How do you grip a surface that is both oily and acidic? This site on an Arabidopsis thaliana pectinesterase inhibitor domain-containing protein is mostly helical, with leucines, a valine and a tyrosine set among aspartates and glutamates. A binder, here a nanobody, has to cover the nonpolar patches without stranding those charges away from water. All structures and binding effects below come from computation, not measurement.

Target: MAVNTSFCYEFMKSIPQIATLDIYDLTKFLINYDFQITLDLTKHFQSLTNNTTDRSSKDSYKLCLDLFSLIDPLETALKALAANDYDTLNTNIGVMSQYAEECGSELSSIIKPISKLSKGVSIVENVSDIVLVISECFLRKKKIRCKKSLPKSIIMN

Starting nanobody: DVQLVESGGGLVQPGGSLRLSCAASGRTFDIFAMGWFRQAPGKEREFVVAIYNRGITRDAVSLEGRFTISRDNAKNTVYLQINSLRPEDTAVYYCASRGLGSGKNIRDPSSYNYWGQGTLVTVSS

Modelled complex:
């Protein structure tokens, strides 16, 4: 399990309010951040699916639409966090990370890529990966390789 | 620790149909996606169809919709329906599964963690 440490550092730095959150509130914040980005991405993918005539590009946008329209993993993750159910949390955030990764692969194959969409999808993937590391390392208190995955200034241990 | 067992292969005539089954056991709740691949003699293993755990499907465009995947969650089983069989469909058909974090491309065989032993489909003239 690994996270893009460069992304993690720059993302956390770009949102100053993160520095004041304990690990629970940070986790909740990140899941809600994914939720908002996913809602925005779904609107864009719906529009592109409706308005794209190239079959290959349309099929790729439709896959992204299908994957991101399933927001119940994020809703389930929030409920699991509140219930201290870290197995359910990890499973559902992992699904979001995988959906973002699959969508990103589809977008990279499109002849005329839209960088704003690719960037948004990458944010969902990377933020979900951060939540996975937090779930394994700090909420479940597993210690294998966790200290190499997040900036030390954010880790309370 | 997912085990996959294919069945339903055999000899069929051109224009016929066949349904393959893949029964999954072990830690089946960890499965993110399941897929069918095939390998004809002297060729590389190629993607046929896949289904995500939430029911979304993808197929190989080159197969012209002749291959359909479906799932019975109660039995932890996926099916491959093959219609309008042609001699070039002769191959060993493999079922595969992938969990979370296994890879990025549903069409890439290297992204799948667990594989069945395969079932032979022969389309005779």
């Amino acid at each position: 399990m690994a996270v893009n440490t460069s992304f993690c550092y720059e993302f956390m730095k770009s949102i100053p309010q993160i520095a004041t959150l304990d690990i629970y509130d940070l986790t909740k914040f990140l899941i809600n951040y994914d939720f908002q980005i996913t809602l925005d991405l779904t609107k864009h993918f719906q529009s592109l699916t409706n308005n794209t005539t190239d079959r290959s590009s349309k099929d790729s946008y439709k896959l992204c639409l299908d994957l991101f329209s399933l927001i119940d993993p994020l809703e389930t993750a929030l409920k699991a966090l509140a219930a201290n159910d870290y197995d359910t949390l990890n499973t559902n955030i992992g699904v979001m990370s995988q959906y973002a990764e699959e969508c990103g692969s589809e977008l990279s194959s499109i002849i005329k890529p839209i960088s704003k969409l690719s960037k948004g999808v990458s944010i969902v993937e990377n933020v979900s990966d951060i939540v996975l590391v937090i779930s394994e390392c700090f909420l479940r208190k597993k210690k294998i390789r966790c200290k190499k995955s997040l900036p030390k200034s954010i880790i309370m241990n | 620790d997912v085990q996959l067992v294919e069945s339903g292969g055999g000899l069929v005539q051109p224009g016929g149909s066949l349904r393959l089954s893949c029964a999954a056991s072990g830690r089946t709740f960890d499965i993110f996606a399941m897929g069918w691949f095939r390998q004809a003699p002297g060729k590389e293993r190629e993607f046929v169809v896949a289904i995500y755990n939430r029911g979304i499907t993808r197929d190989a465009v080159s197969l012209e919709g002749r291959f359909t995947i479906s799932r019975d969650n109660a039995k932890n089983t996926v099916y491959l329906q093959i219609n309008s069989l042609r001699p070039e469909d002769t191959a060993v058909y493999y079922c595969a599964s992938r969990g979370l974090g296994s890879g990025k491309n549903i069409r890439d065989p290297s992204s799948y963690n667990y594989w069945g032993q395969g079932t032979l489909v022969t389309v005779s003239s």

Numbering runs sequentially along each chain, not by an antibody scheme. Substitutions are always in the binder, and each variant is built on, and compared with, the best design so far.

Is the R54→K/L100→T/R107→K variant a weaker or stronger partner for the target?

Result: Weaker, the prediction says. The arginines originally form salt bridges with target D72 and E106, while L100 in CDR3 rests on target T91, G94 and V95. Lysine has less reach and threonine less nonpolar surface, but the variant cannot be placed reliably, so the cause stays open.

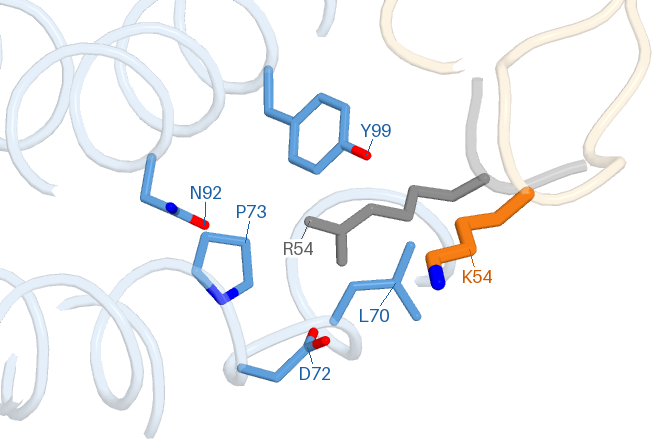
R54→K overlaid on the earlier pose near target L70 and D72, with the old side chain gray, the new one orange and target residues blue. In every panel, a dashed line is a polar contact in that particular model; only those that persist from model to model count as bonds in the text.

Does G101→T/R107→K strengthen binding to the target?

Result: No, predicted binding gets weaker. Binder G101's backbone hydrogen bond to target Q98 and R107's salt bridge to target E106 both fade to glancing contacts. Either loss could be responsible.

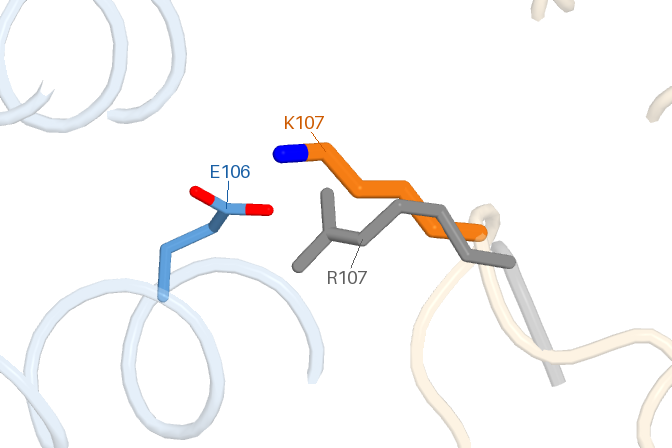
R107→K beside target E106.

Is Y52→Q likely to strengthen binding?

Result: No, it is predicted to weaken it greatly. Y52 in CDR2 lies against target L67 and E102 and hydrogen-bonds to the latter. With glutamine, no dependable binding geometry emerges. Glutamine can still hydrogen-bond, which suggests that the missing ring is the problem.

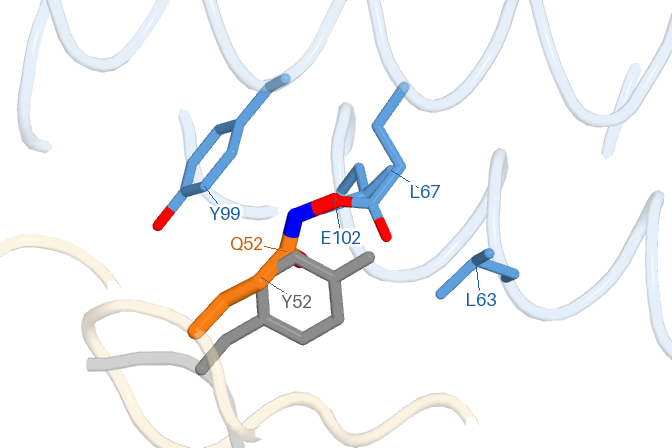
Y52→Q among target L63, L67, Y99 and E102.

Does L100→Y compromise recognition of the target?

Result: Yes, modelled recognition suffers badly. Leucine fits against the target helix at T91, G94 and V95. A larger, rigid tyrosine may not fit there, though the new complex is too uncertain to show it.

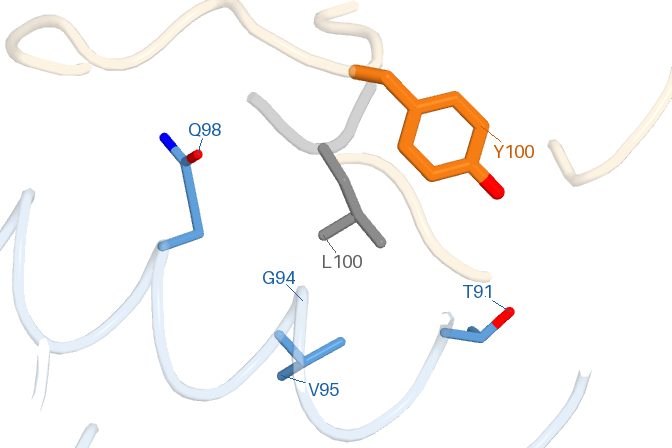
L100→Y overlaid on the earlier pose, near target T91, G94, V95 and Q98.

Does R58→S/G103→A make a weaker or stronger partner?

Result: Much weaker, by prediction, with no trustworthy pose. Binder R58 touches target L63 and pairs with E106, while G103's backbone hydrogen-bonds to target Q98. Serine gives up reach and charge, and alanine restricts the backbone; either might matter.

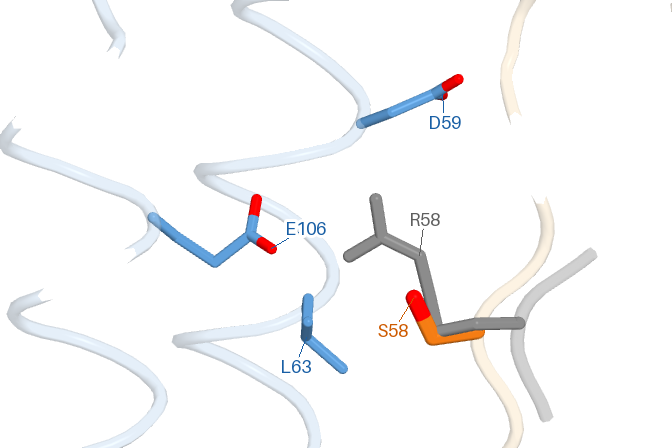
R58→S near target D59, L63 and E106.

Does F32→Y/G103→K/R107→E strengthen binding?

Result: No, computed binding gets far weaker. F32 in CDR1 originally nestles against target V95, Q98 and Y99. The variant adds a hydroxyl there, replaces the glycine bonded to target Q98, and puts an acid where arginine paired with target E106. Repulsion is plausible, but the new contacts are unresolved and no substitution can be singled out.

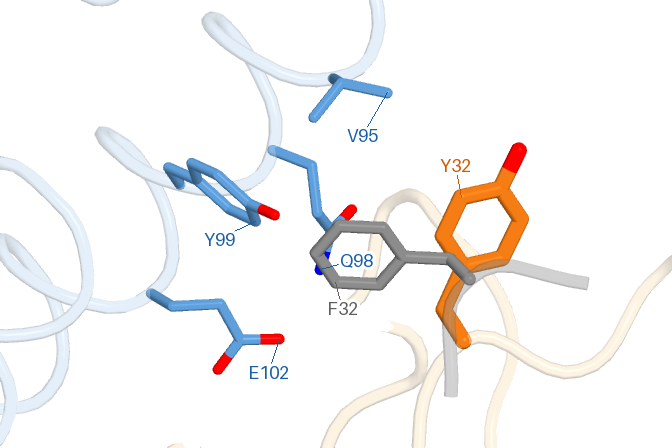
F32→Y beside target V95, Q98 and Y99.

Is K104→S likely to strengthen binding?

Result: Yes, a large gain is predicted, and this becomes the best design so far. Lysine touches target E101 without forming a salt bridge, and serine keeps that contact. Meanwhile, binder R58 trades its salt bridge with target E106 for one with D66, and both contacts target K62 and hydrogen-bonds to its backbone. A small polar residue may let CDR3 settle more comfortably.

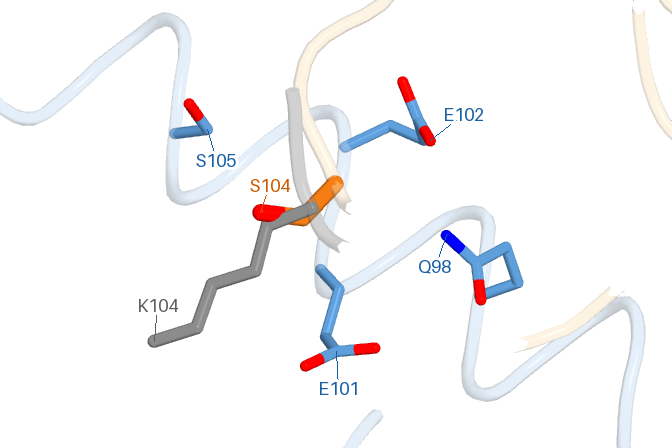
K104→S near target Q98, E101, E102 and S105.

Does I56→V compromise recognition?

Result: Yes, predicted recognition declines. Isoleucine covers target D66, L67 and L70. Valine, one carbon smaller, meets L63 and D66 in a shifted pose and makes a backbone hydrogen bond to D66. Binder F32 leaves target Q98 and Y99 for V95, so the cost may lie in the wider rearrangement.

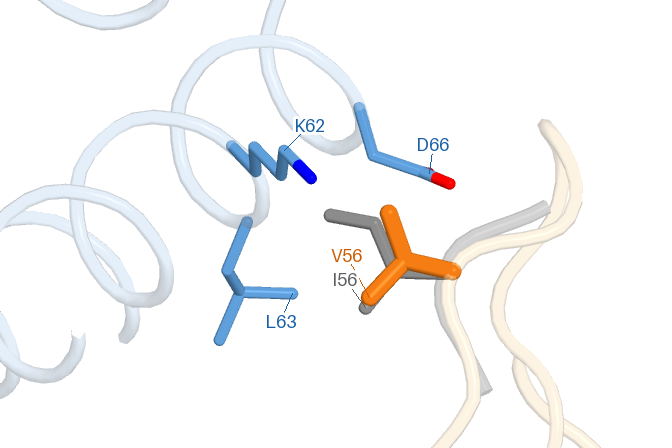
I56→V near target K62, L63 and D66, with the old binder overlaid on the new pose.

Is the G103→I variant a weaker or stronger partner?

Result: Far weaker, it appears from the prediction. Glycine's backbone bonds to target Q98, whereas the isoleucine variant finds no convincing placement. A branched side chain may disturb the loop in this sequence context.

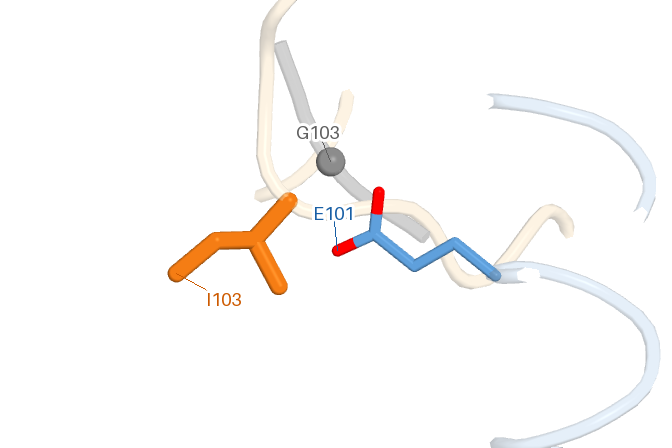
G103→I beside target E101.

Does I56→F strengthen binding?

Result: No, modelled binding drops sharply. Phenylalanine touches the same target residues, D66, L67 and L70, so local contacts do not explain the drop. Binder V61 and R107 both lose contact with target D59, hinting that the added bulk is felt farther away.

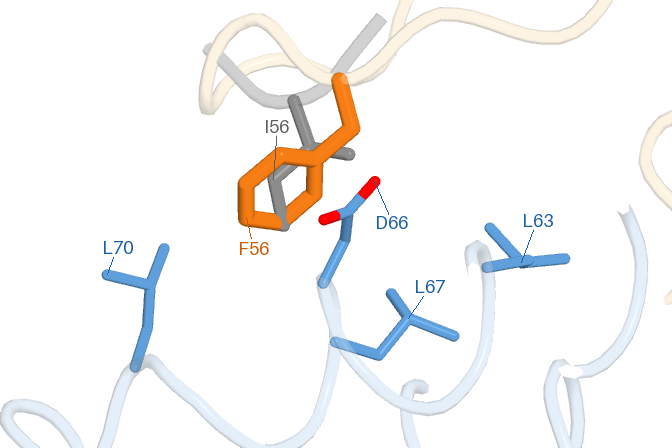
I56→F against target L63, D66, L67 and L70.

Is N53→D/I56→V/G103→I likely to strengthen binding?

Result: Yes, predicted binding improves, and all three join K104→S in the best design so far. Where asparagine only grazed target Y99, D53 presses against it and hydrogen-bonds to it. V56 retains target D66, L67 and L70, while I103 has no lasting target contact. Binder S104 gains a hydrogen bond to target Q98, and R58 returns to target E106, although binder D59 now sits near the like-charged target D59.

I56→V and G103→I each hurt alone, so context clearly matters. The aspartate may compensate for them, but it is never tested by itself.

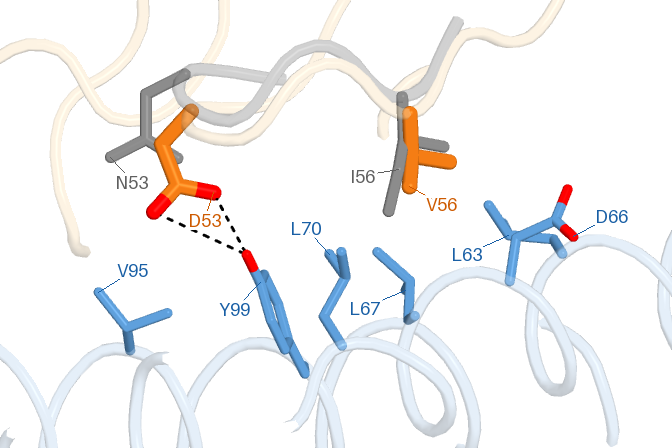
I56→V and N53→D near target D66, L67, L70, V95 and Y99.

Does Y52→L/G101→T compromise recognition?

Result: Yes, computed recognition is poorer. Tyrosine contacts target L63, L67 and E102 and hydrogen-bonds to E102, whereas leucine merely brushes L67 and Y99. T101 preserves the backbone bond to target Q98, making the lost ring the likelier, though unproven, cause.

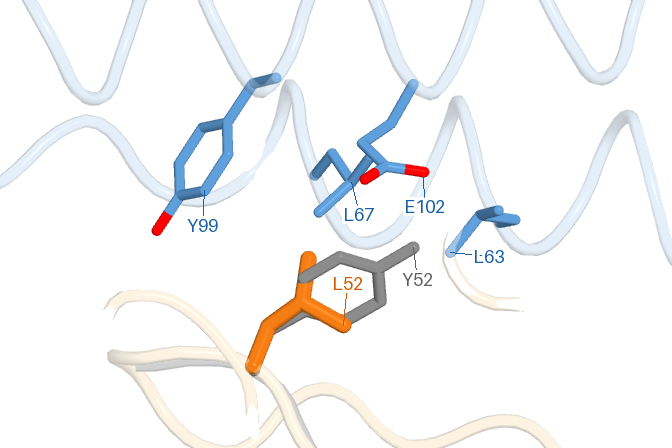
Y52→L among target L63, L67, Y99 and E102.

Is the Y52→G/R98→Y variant a weaker or stronger partner?

Result: Much weaker, according to the prediction. Both original residues engage target E102, Y52 by a hydrogen bond and R98 by a salt bridge. Removing the ring at one position and the charge at the other may leave too little to hold, and no credible pose remains.

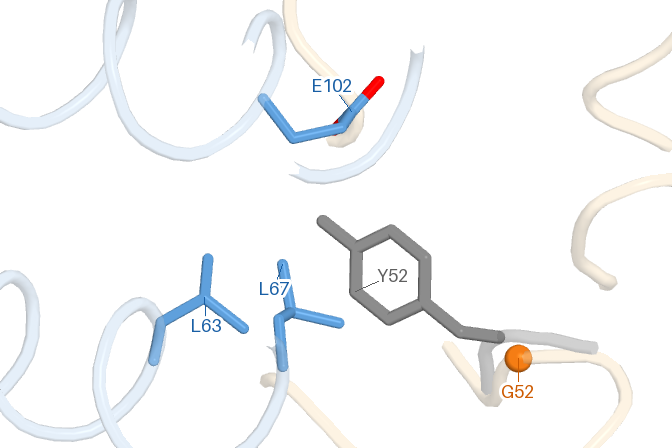
Y52→G overlaid on the earlier pose, near target L63, L67 and E102.

Does D53→W/R58→M/R98→D strengthen binding?

Result: No, binding is expected to be far weaker. The substitutions replace the binder's partners for target Y99, E106 and E102, respectively. Losing two arginines probably suits this acidic surface poorly, but the bulky tryptophan could also interfere, and the geometry is too uncertain to tell.

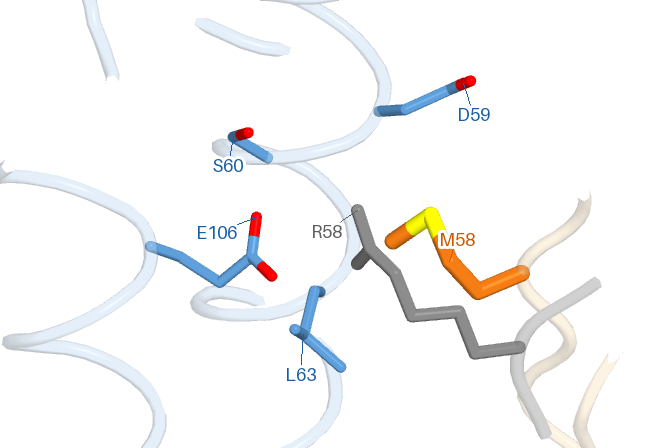
R58→M near target D59, S60, L63 and E106.

Is Y52→F/S102→G likely to strengthen binding?

Result: Yes, the prediction improves, and both are kept. Phenylalanine gives up the hydrogen bond to target E102 but still lies against L63, L67 and E102. Where serine only skimmed target E101, G102 makes a backbone hydrogen bond to target Q98. Target E102 loses its salt bridge with binder R98 but gains a bond to the backbone of binder N105. The hydroxyl seems dispensable here, and glycine may help the loop fit, though their contributions cannot be separated.

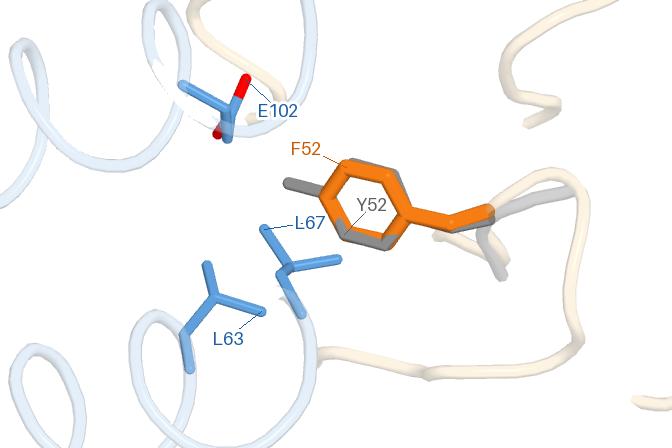
Y52→F against target L63, L67 and E102.

That variant is the best overall. It carries Y52→F/N53→D/I56→V/S102→G/G103→I/K104→S and is predicted to bind far better than the starting nanobody, with a confidently modelled interface.

Final nanobody: DVQLVESGGGLVQPGGSLRLSCAASGRTFDIFAMGWFRQAPGKEREFVVAIFDRGVTRDAVSLEGRFTISRDNAKNTVYLQINSLRPEDTAVYYCASRGLGGISNIRDPSSYNYWGQGTLVTVSS

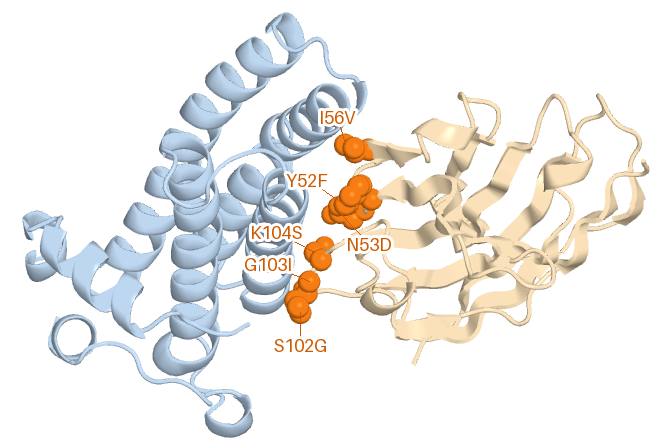
The final complex, with the target pale blue, the binder pale orange and side chains that differ from the start as orange spheres.

So what does this target want? Over its nonpolar patches, the predictions favor well-fitted hydrophobic side chains: an aromatic ring at binder position 52 on target L63 and L67, isoleucine or valine at 56 depending on context, and leucine at 100 against target G94 and V95. Binder F32 and D53 cover target Y99.

Along target Q98 and E102, they favor a CDR3 that hydrogen-bonds largely through its backbone, with glycines at 101 and 102 and a small serine at 104. Binder arginines 54, 58 and 107 complete the interface, pairing with target D72, D59 and E106.

The predictions argue against aromatic bulk at binder positions 56 and 100, and against removing the ring at 52. Every variant that replaces an interface arginine also fares worse, though always alongside other substitutions. Position 103 calls for care: isoleucine is costly alone and is tolerated only in combination.